Client: The target is a putative DNA-binding protein from Brevibacillus: MILLETVGQRIRKLRKANNWTQEQFANRVNVSPQKVSNWERDYTSPSVEDIARIAQICNTESDYILTGRTSPLTSSAKSDKHLSEFENLFFFELDKLSEEDKKKALEHVRYLRYIAEQQK

The starting minibinder is: SEDEEEEKELEKLSDSELVSLIRKLIKEIREYMKKGDDKGARRAIKTLRLIARVWAKRGYIFEAALLNILIFIYEGQLQ

The two are predicted to dock like this:
Amino acid sequence: MILLETVGQRIRKLRKANNWTQEQFANRVNVSPQKVSNWERDYTSPSVEDIARIAQICNTESDYILTGRTSPLTSSAKSDKHLSEFENLFFFELDKLSEEDKKKALEHVRYLRYIAEQQK
Amino acid sequence: SEDEEEEKELEKLSDSELVSLIRKLIKEIREYMKKGDDKGARRAIKTLRLIARVWAKRGYIFEAALLNILIFIYEGQLQ
Repeated sequence: MILLETVGQRIRKLRKANNWTQEQFANRVNVSPQKVSNWERDYTSPSVEDIARIAQICNTESDYILTGRTSPLTSSAKSDKHLSEFENLFFFELDKLSEEDKKKALEHVRYLRYIAEQQK
Repeated sequence: SEDEEEEKELEKLSDSELVSLIRKLIKEIREYMKKGDDKGARRAIKTLRLIARVWAKRGYIFEAALLNILIFIYEGQLQ
């Protein structure tokens, strides 16, 4: 019934929560407004570097942008720190793939997250 | 079996130690592939697979699945 949000939908939500236009957001992330528009419409995927900048500027975690899962900021959960370190390592390795393969892998991660939530 | 014994040793490691081992194994896999040492790469990939099983037993189902995706990528690169 309910499908998980896409990466682009989460980026749009973060931008609108800060009351920024696509141009204002693009300037803060240091990309073109067209690149932001493409992300938000799911035409392209942001790089790991772009995701890190978005997370920093919007005061959120890269994991939220990539997967839609948020723990409240994870600094208070010690066990999550180690698993978060692995997740960063995993996404860093994904970034070495072609854009097509990276997109497929990220969509698979979204699906796995959705399945894991349904089984809870 | 030899895999069962290795898995039991891995089960003794903390999450922090397992992440450090994964980082080391990823580096080794890339080095083996650069040299054309498929046997070395496959041994390191086997260890990653055992870690995924350990994490699944600890309830880290999502993280185990991510590790299996990474394993799949590396196995495809050995073709």

Consultant: Every structure and binding outcome here is predicted by computation, not measured.

Client: The first variant puts threonine in place of the binder's Asp15, histidine in place of Tyr60 and serine in place of Leu66. On the target, Asp15 grazes His82, Tyr60 meets Leu83, and Leu66 sits against Phe86, Phe90 and Val109. Does this make a better binder?

Consultant: No, a worse one is predicted, with no reliable bound arrangement. Small, polar serine probably suits that hydrophobic patch poorly, though any of the swaps could contribute.

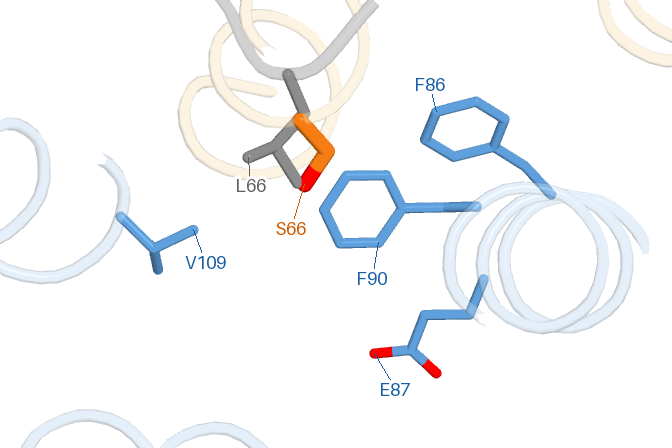
Serine (orange) in place of Leu66 (gray), with target Phe86, Glu87, Phe90 and Val109 in blue. Only one of the repeated predictions is pictured each time, with dashes for its possible hydrogen bonds; the text goes by what most predictions agree on, which may be fewer bonds.

Client: Take valine in place of Ala65, methionine in place of Ile69 and valine in place of Ile73, all in helix 4. The originals touch target Leu112, Phe90 with His108, and Leu97, respectively. Does this variant bind less well?

Consultant: Yes, less well in the prediction. Its position on the target is uncertain, so contacts cannot explain why.

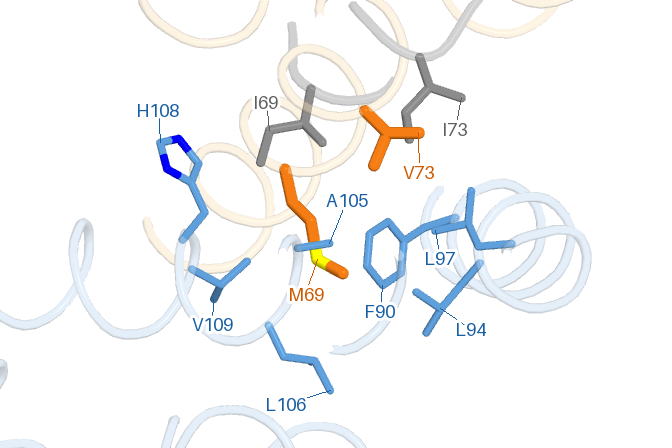
Methionine in place of Ile69 and valine in place of Ile73, with target Phe90, Leu97 and His108.

Client: Now glycine in place of Arg23, tyrosine in place of Phe62, valine in place of Ile73 and tryptophan in place of Tyr74. On the target, Arg23 forms a salt bridge with Glu85 and touches Leu89, Phe62 meets Leu112 and Arg113, Ile73 meets Leu97, and Tyr74 hydrogen-bonds to Glu93. Real talk, is this bad news?

Consultant: Yes, predicted binding suffers, and no clear complex emerges. Glycine may loosen helix 2, but its effect is not isolated.

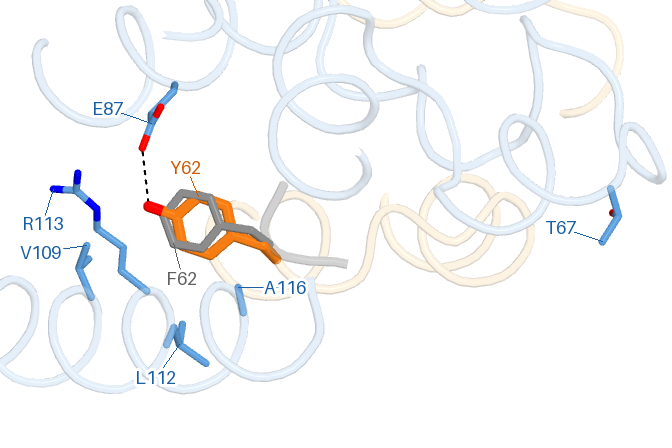
Tyrosine in place of Phe62, with target Glu87, Leu112 and Arg113.

Client: Does histidine in place of Arg23, by target Glu85 and Leu89, with leucine in place of Ile73, by target Leu97, improve the binder?

Consultant: No, it is predicted to be worse and cannot be placed reliably. Histidine, shorter and mostly neutral, may miss Glu85, though leucine could also matter.

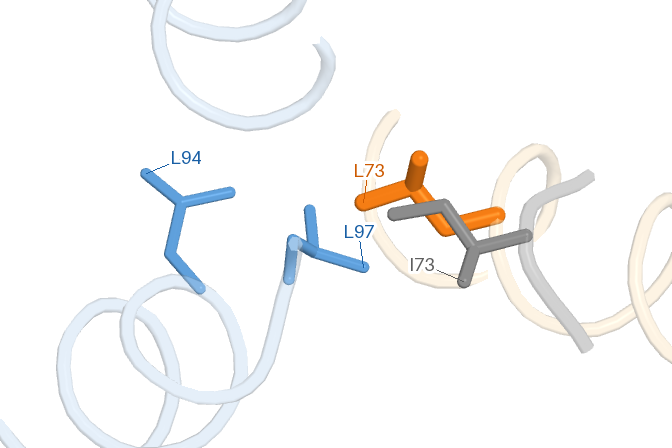
Leucine in place of Ile73, with target Leu94 and Leu97.

Client: Ile69 rests on target Phe90 and His108. Does a variant with only leucine in place of Ile69 bind less well?

Consultant: No, it is predicted to bind better and becomes the working design. Leucine keeps both contacts and adds target Leu112. Elsewhere, binder Ile61 reaches target Ala116, and binder Glu63 forms a salt bridge with target Arg69. Branching farther from the backbone may let leucine sit more comfortably in the helix.

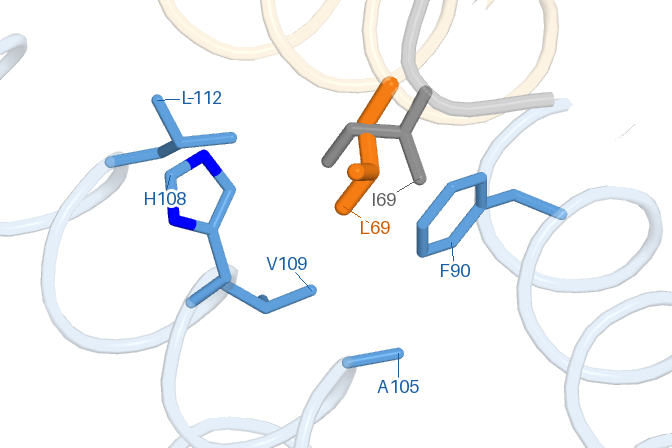
Leucine in place of Ile69, with target Phe90, His108 and Leu112.

Client: Trp55, in helix 3, touches target Phe86, and Tyr74 hydrogen-bonds to target Glu93. Is phenylalanine in place of Trp55, with arginine in place of Tyr74, bad news?

Consultant: Yes, predicted binding suffers badly, leaving no trustworthy arrangement. Less cover for Phe86, or losing the tyrosine ring, could be responsible.

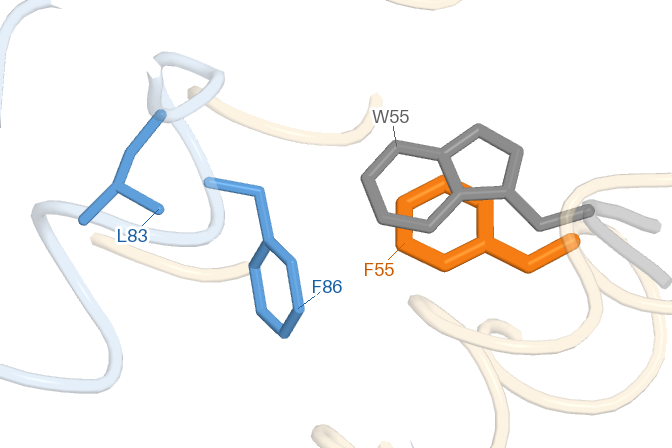
Phenylalanine in place of Trp55, with target Leu83 and Phe86.

Client: Consider aspartate in place of both Val19 and Ala65, arginine in place of Glu63 and glutamine in place of Leu69. On the target, Val19 touches His82, Glu85 and Phe86; Ala65 touches Leu112; Glu63 meets Arg69, Leu83 and Phe86; and Leu69 meets Phe90, His108 and Leu112. Is this a better binder?

Consultant: No, a far worse one is predicted, without a dependable fit. Burying so many charged and polar groups against hydrophobic residues is probably costly.

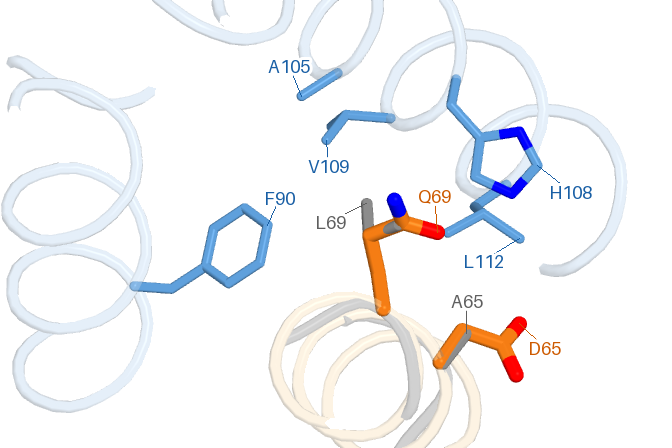
Glutamine in place of Leu69 and aspartate in place of Ala65, overlaid on the earlier design's pose, with target Phe90, His108 and Leu112.

Client: With just isoleucine in place of Arg23, the partner of target Glu85 and Leu89, does the variant bind less well?

Consultant: Yes, far less well by prediction, and its placement is unresolved. Isoleucine cannot pair with Glu85 and may be too short and rigid here.

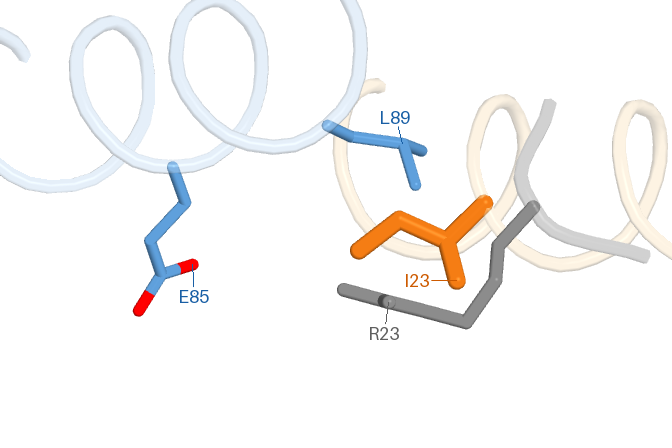
Isoleucine in place of Arg23, with target Glu85 and Leu89.

Client: Frankly, is asparagine in place of Arg23, at those same contacts, bad news?

Consultant: Yes, expected binding suffers, again with no clear complex. Polarity alone seems insufficient, perhaps because asparagine lacks reach.

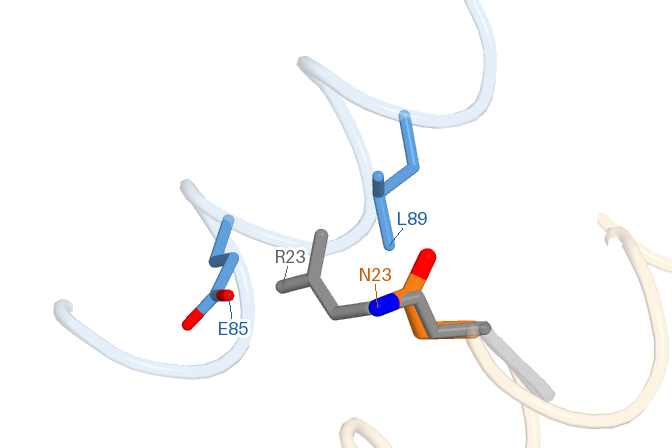
Asparagine in place of Arg23, with target Glu85 and Leu89.

Client: Does phenylalanine in place of Arg23, still facing target Glu85 and Leu89, make a better binder?

Consultant: No, a much worse one is predicted, with no settled position. A bulky nonpolar ring is probably a poor neighbor for Glu85.

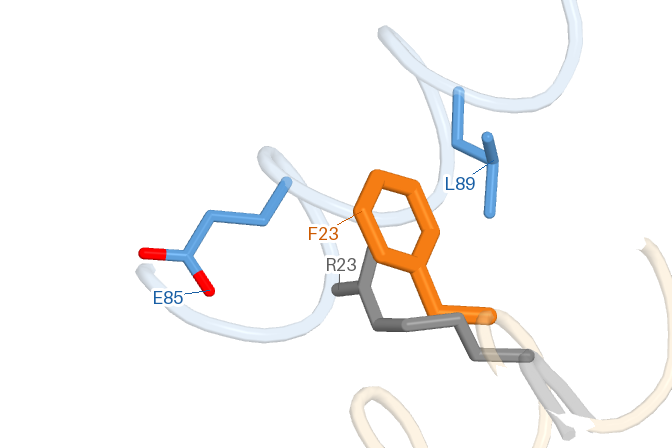
Phenylalanine in place of Arg23, with target Glu85 and Leu89.

Client: Next, tyrosine in place of Phe62 and valine in place of Glu63. Phe62 touches target Val109, Leu112, Arg113 and Ala116. Glu63 pairs with target Arg69 and touches Leu83 and Phe86, but lies near the target's negative Glu87. Does this variant bind less well?

Consultant: No, it binds better in the prediction, and both swaps join the working design. Tyr62 drops Val109 but hydrogen-bonds to Arg113, while Val63 rests against Leu83, Phe86 and Glu87. The new bond and relief from charge repulsion may outweigh losing the salt bridge and binder Ile61's contact with Ala116.

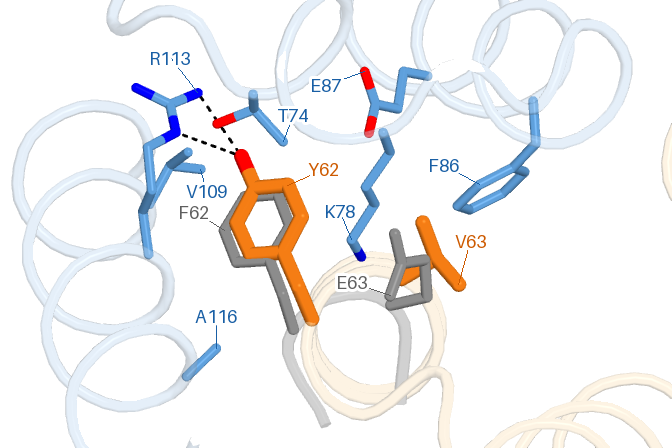
Tyrosine in place of Phe62 and valine in place of Glu63, with target Phe86, Glu87 and Arg113.

Client: In this working design, Arg23 touches only target Leu89. Is glutamine in place of Arg23 bad news?

Consultant: No, it's neutral news: predicted binding is about the same, so arginine stays. Glutamine also lies against Leu89, suggesting that a long, flexible, polar side chain suffices here without a charge.

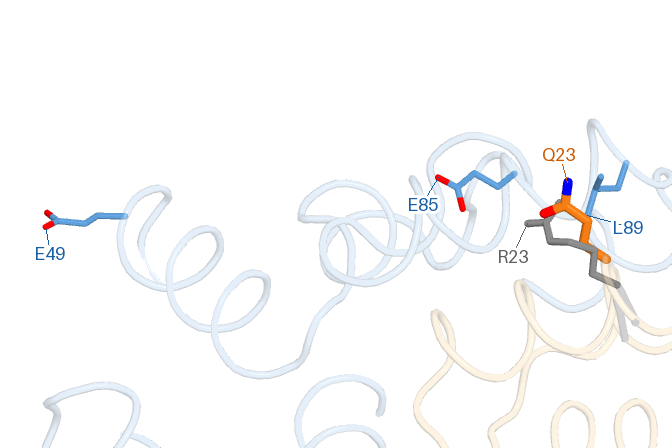
Glutamine in place of Arg23, with target Glu85 and Leu89.

Client: Leu69 currently contacts target Phe90 and His108. Does putting isoleucine back in place of Leu69 improve the binder?

Consultant: No, it is predicted to be far worse. Isoleucine keeps those contacts and adds target Ala105, Val109 and Leu112, while binder Tyr62 trades target Ala116 for a hydrogen bond to Glu87. The contacts don't explain the drop; isoleucine's weaker preference for helices might contribute.

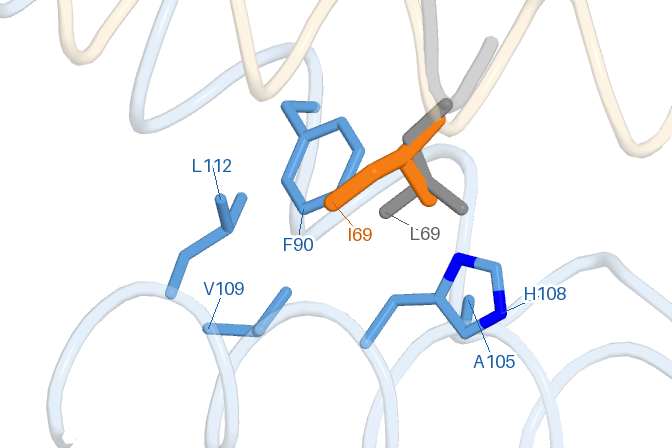
Isoleucine in place of Leu69, with target Phe90, Ala105, His108, Val109 and Leu112.

Client: Take asparagine in place of Asp15, lysine in place of Arg23, methionine in place of the loop's Tyr60 and phenylalanine in place of Tyr74. On the target, Asp15 lies near Asp80, Arg23 touches Leu89, Tyr60 touches Leu83, and Tyr74 hydrogen-bonds to Glu93. Real talk, bad news?

Consultant: No, good news: predicted binding rises, and the working design takes all four. Asn15 and Met60 meet Leu83, Lys23 keeps Leu89, and Phe74 touches Glu93 without the bond. Binder Tyr62 also hydrogen-bonds to target Glu87, and Val63 reaches target Leu73. Removing a negative charge near Asp80 plausibly helps, but no swap can be credited alone.

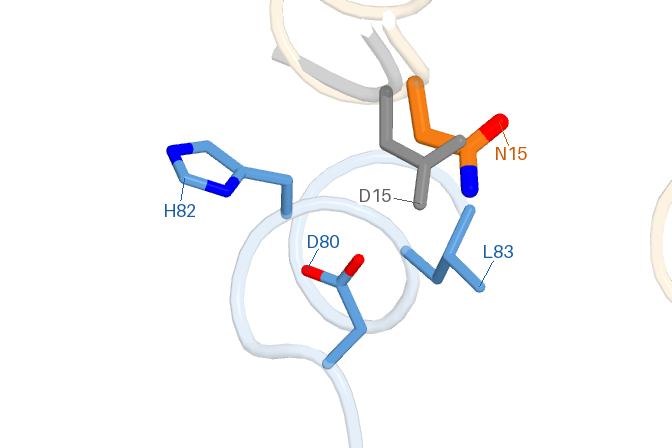
Asparagine in place of Asp15, with target Asp80, His82 and Leu83.

Client: Arg30, in helix 2, forms a salt bridge with target Glu93 near the target's positive Lys96; Leu69 meets target Phe90 and His108. With lysine in place of Arg30 and isoleucine in place of Leu69, does the variant bind less well?

Consultant: Yes, far less well, as modeled. Lysine retains both the bridge and the repulsion. Target Leu112 gains binder Ile69 but loses Tyr62, and binder Ile26 picks up target Leu89. Isoleucine is the likelier cause, given its result alone.

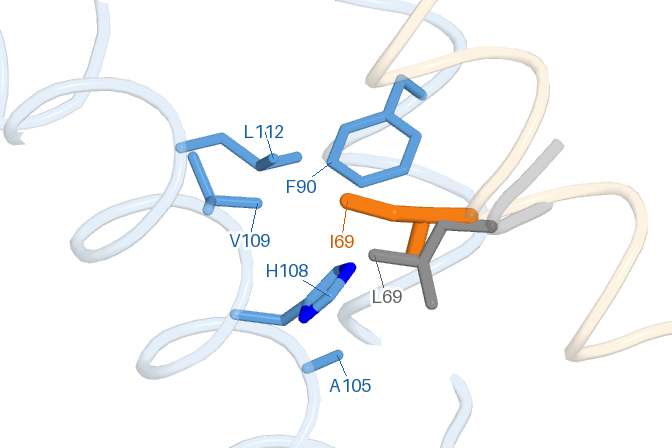
Isoleucine in place of Leu69, with target Phe90, His108 and Leu112.

Client: Does asparagine in place of Leu69, against target Phe90 and His108, make a better binder?

Consultant: No, a far worse one is predicted, with no credible placement. A short amide probably gives up nonpolar contact while burying groups that prefer water.

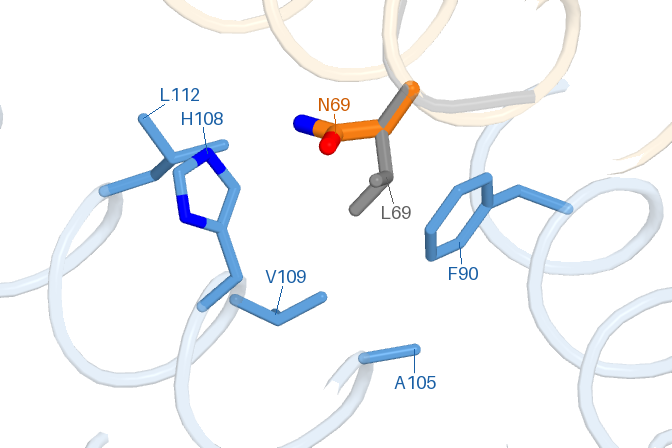
Asparagine in place of Leu69, overlaid on the earlier design's pose, with target Phe90 and His108.

Client: Now glycine in place of both Ser16 and Ala65, and histidine in place of Arg30. On the target, Ser16 touches His82, Ala65 touches Leu112, and Arg30 pairs with Glu93 beside Lys96. Does this variant bind less well?

Consultant: No, it is predicted to bind better and becomes the working design. His30 hydrogen-bonds to Glu93 and Lys96, while the glycines only graze their partners. Binder Ile61 gains target Gln119, and Leu69 gains target Ala105. Histidine may help by removing the repulsion from Lys96, though the glycines could contribute.

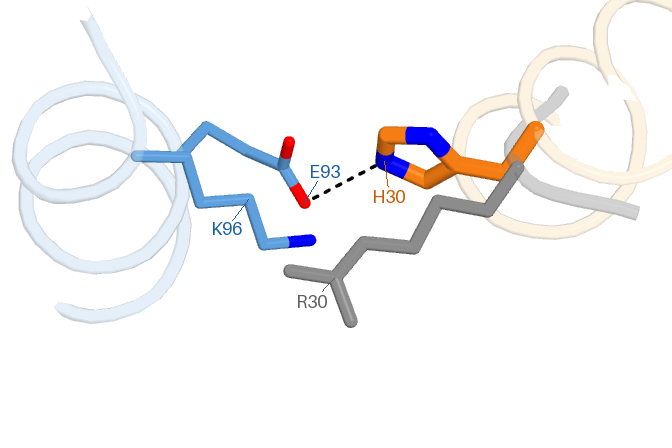
Histidine in place of Arg30, with target Glu93 and Lys96.

Client: Which design is best overall?

Consultant: That one, with predicted binding far better than the start. It carries Asn15, Gly16, Lys23, His30, Met60, Tyr62, Val63, Gly65, Leu69 and Phe74: SEDEEEEKELEKLSNGELVSLIKKLIKEIHEYMKKGDDKGARRAIKTLRLIARVWAKRGMIYVAGLLNLLIFIFEGQLQ

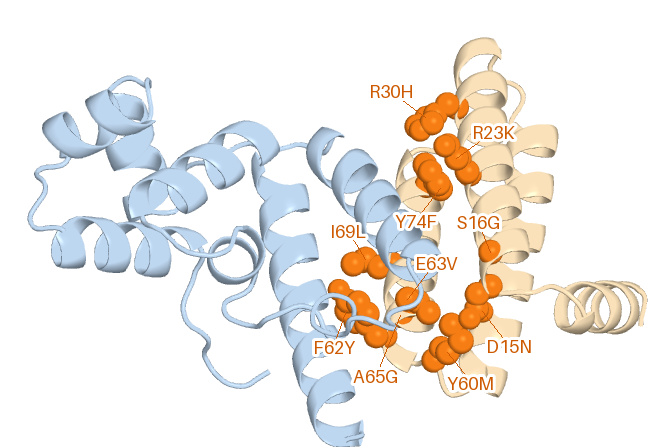
The final complex, with the target pale blue, the binder pale orange and side chains that differ from the start as orange spheres.

Client: What does this target want from a binder?

Consultant: The predictions favor a hydrophobic face over target Leu83, Phe86 and Phe90, supplied by binder Val19, Ile22, Trp55, Met60, Val63, Leu66, Leu67, Leu69 and Leu70. Single swaps support leucine at binder position 69, and a long, flexible side chain with a polar tip at 23.

Around that face, they favor neutral residues at binder positions 15 and 63, near target Asp80 and Glu87. They also favor hydrogen-bonding rings: histidine at 30 for target Glu93 and Lys96, and tyrosine at 62 for target Glu87 and Arg113. These preferences come from combined swaps, so each is less certain.

They disfavor isoleucine or asparagine at 69, and isoleucine, phenylalanine or asparagine at 23. More tentatively, they argue against polar groups in the hydrophobic center and like charges facing each other across the interface.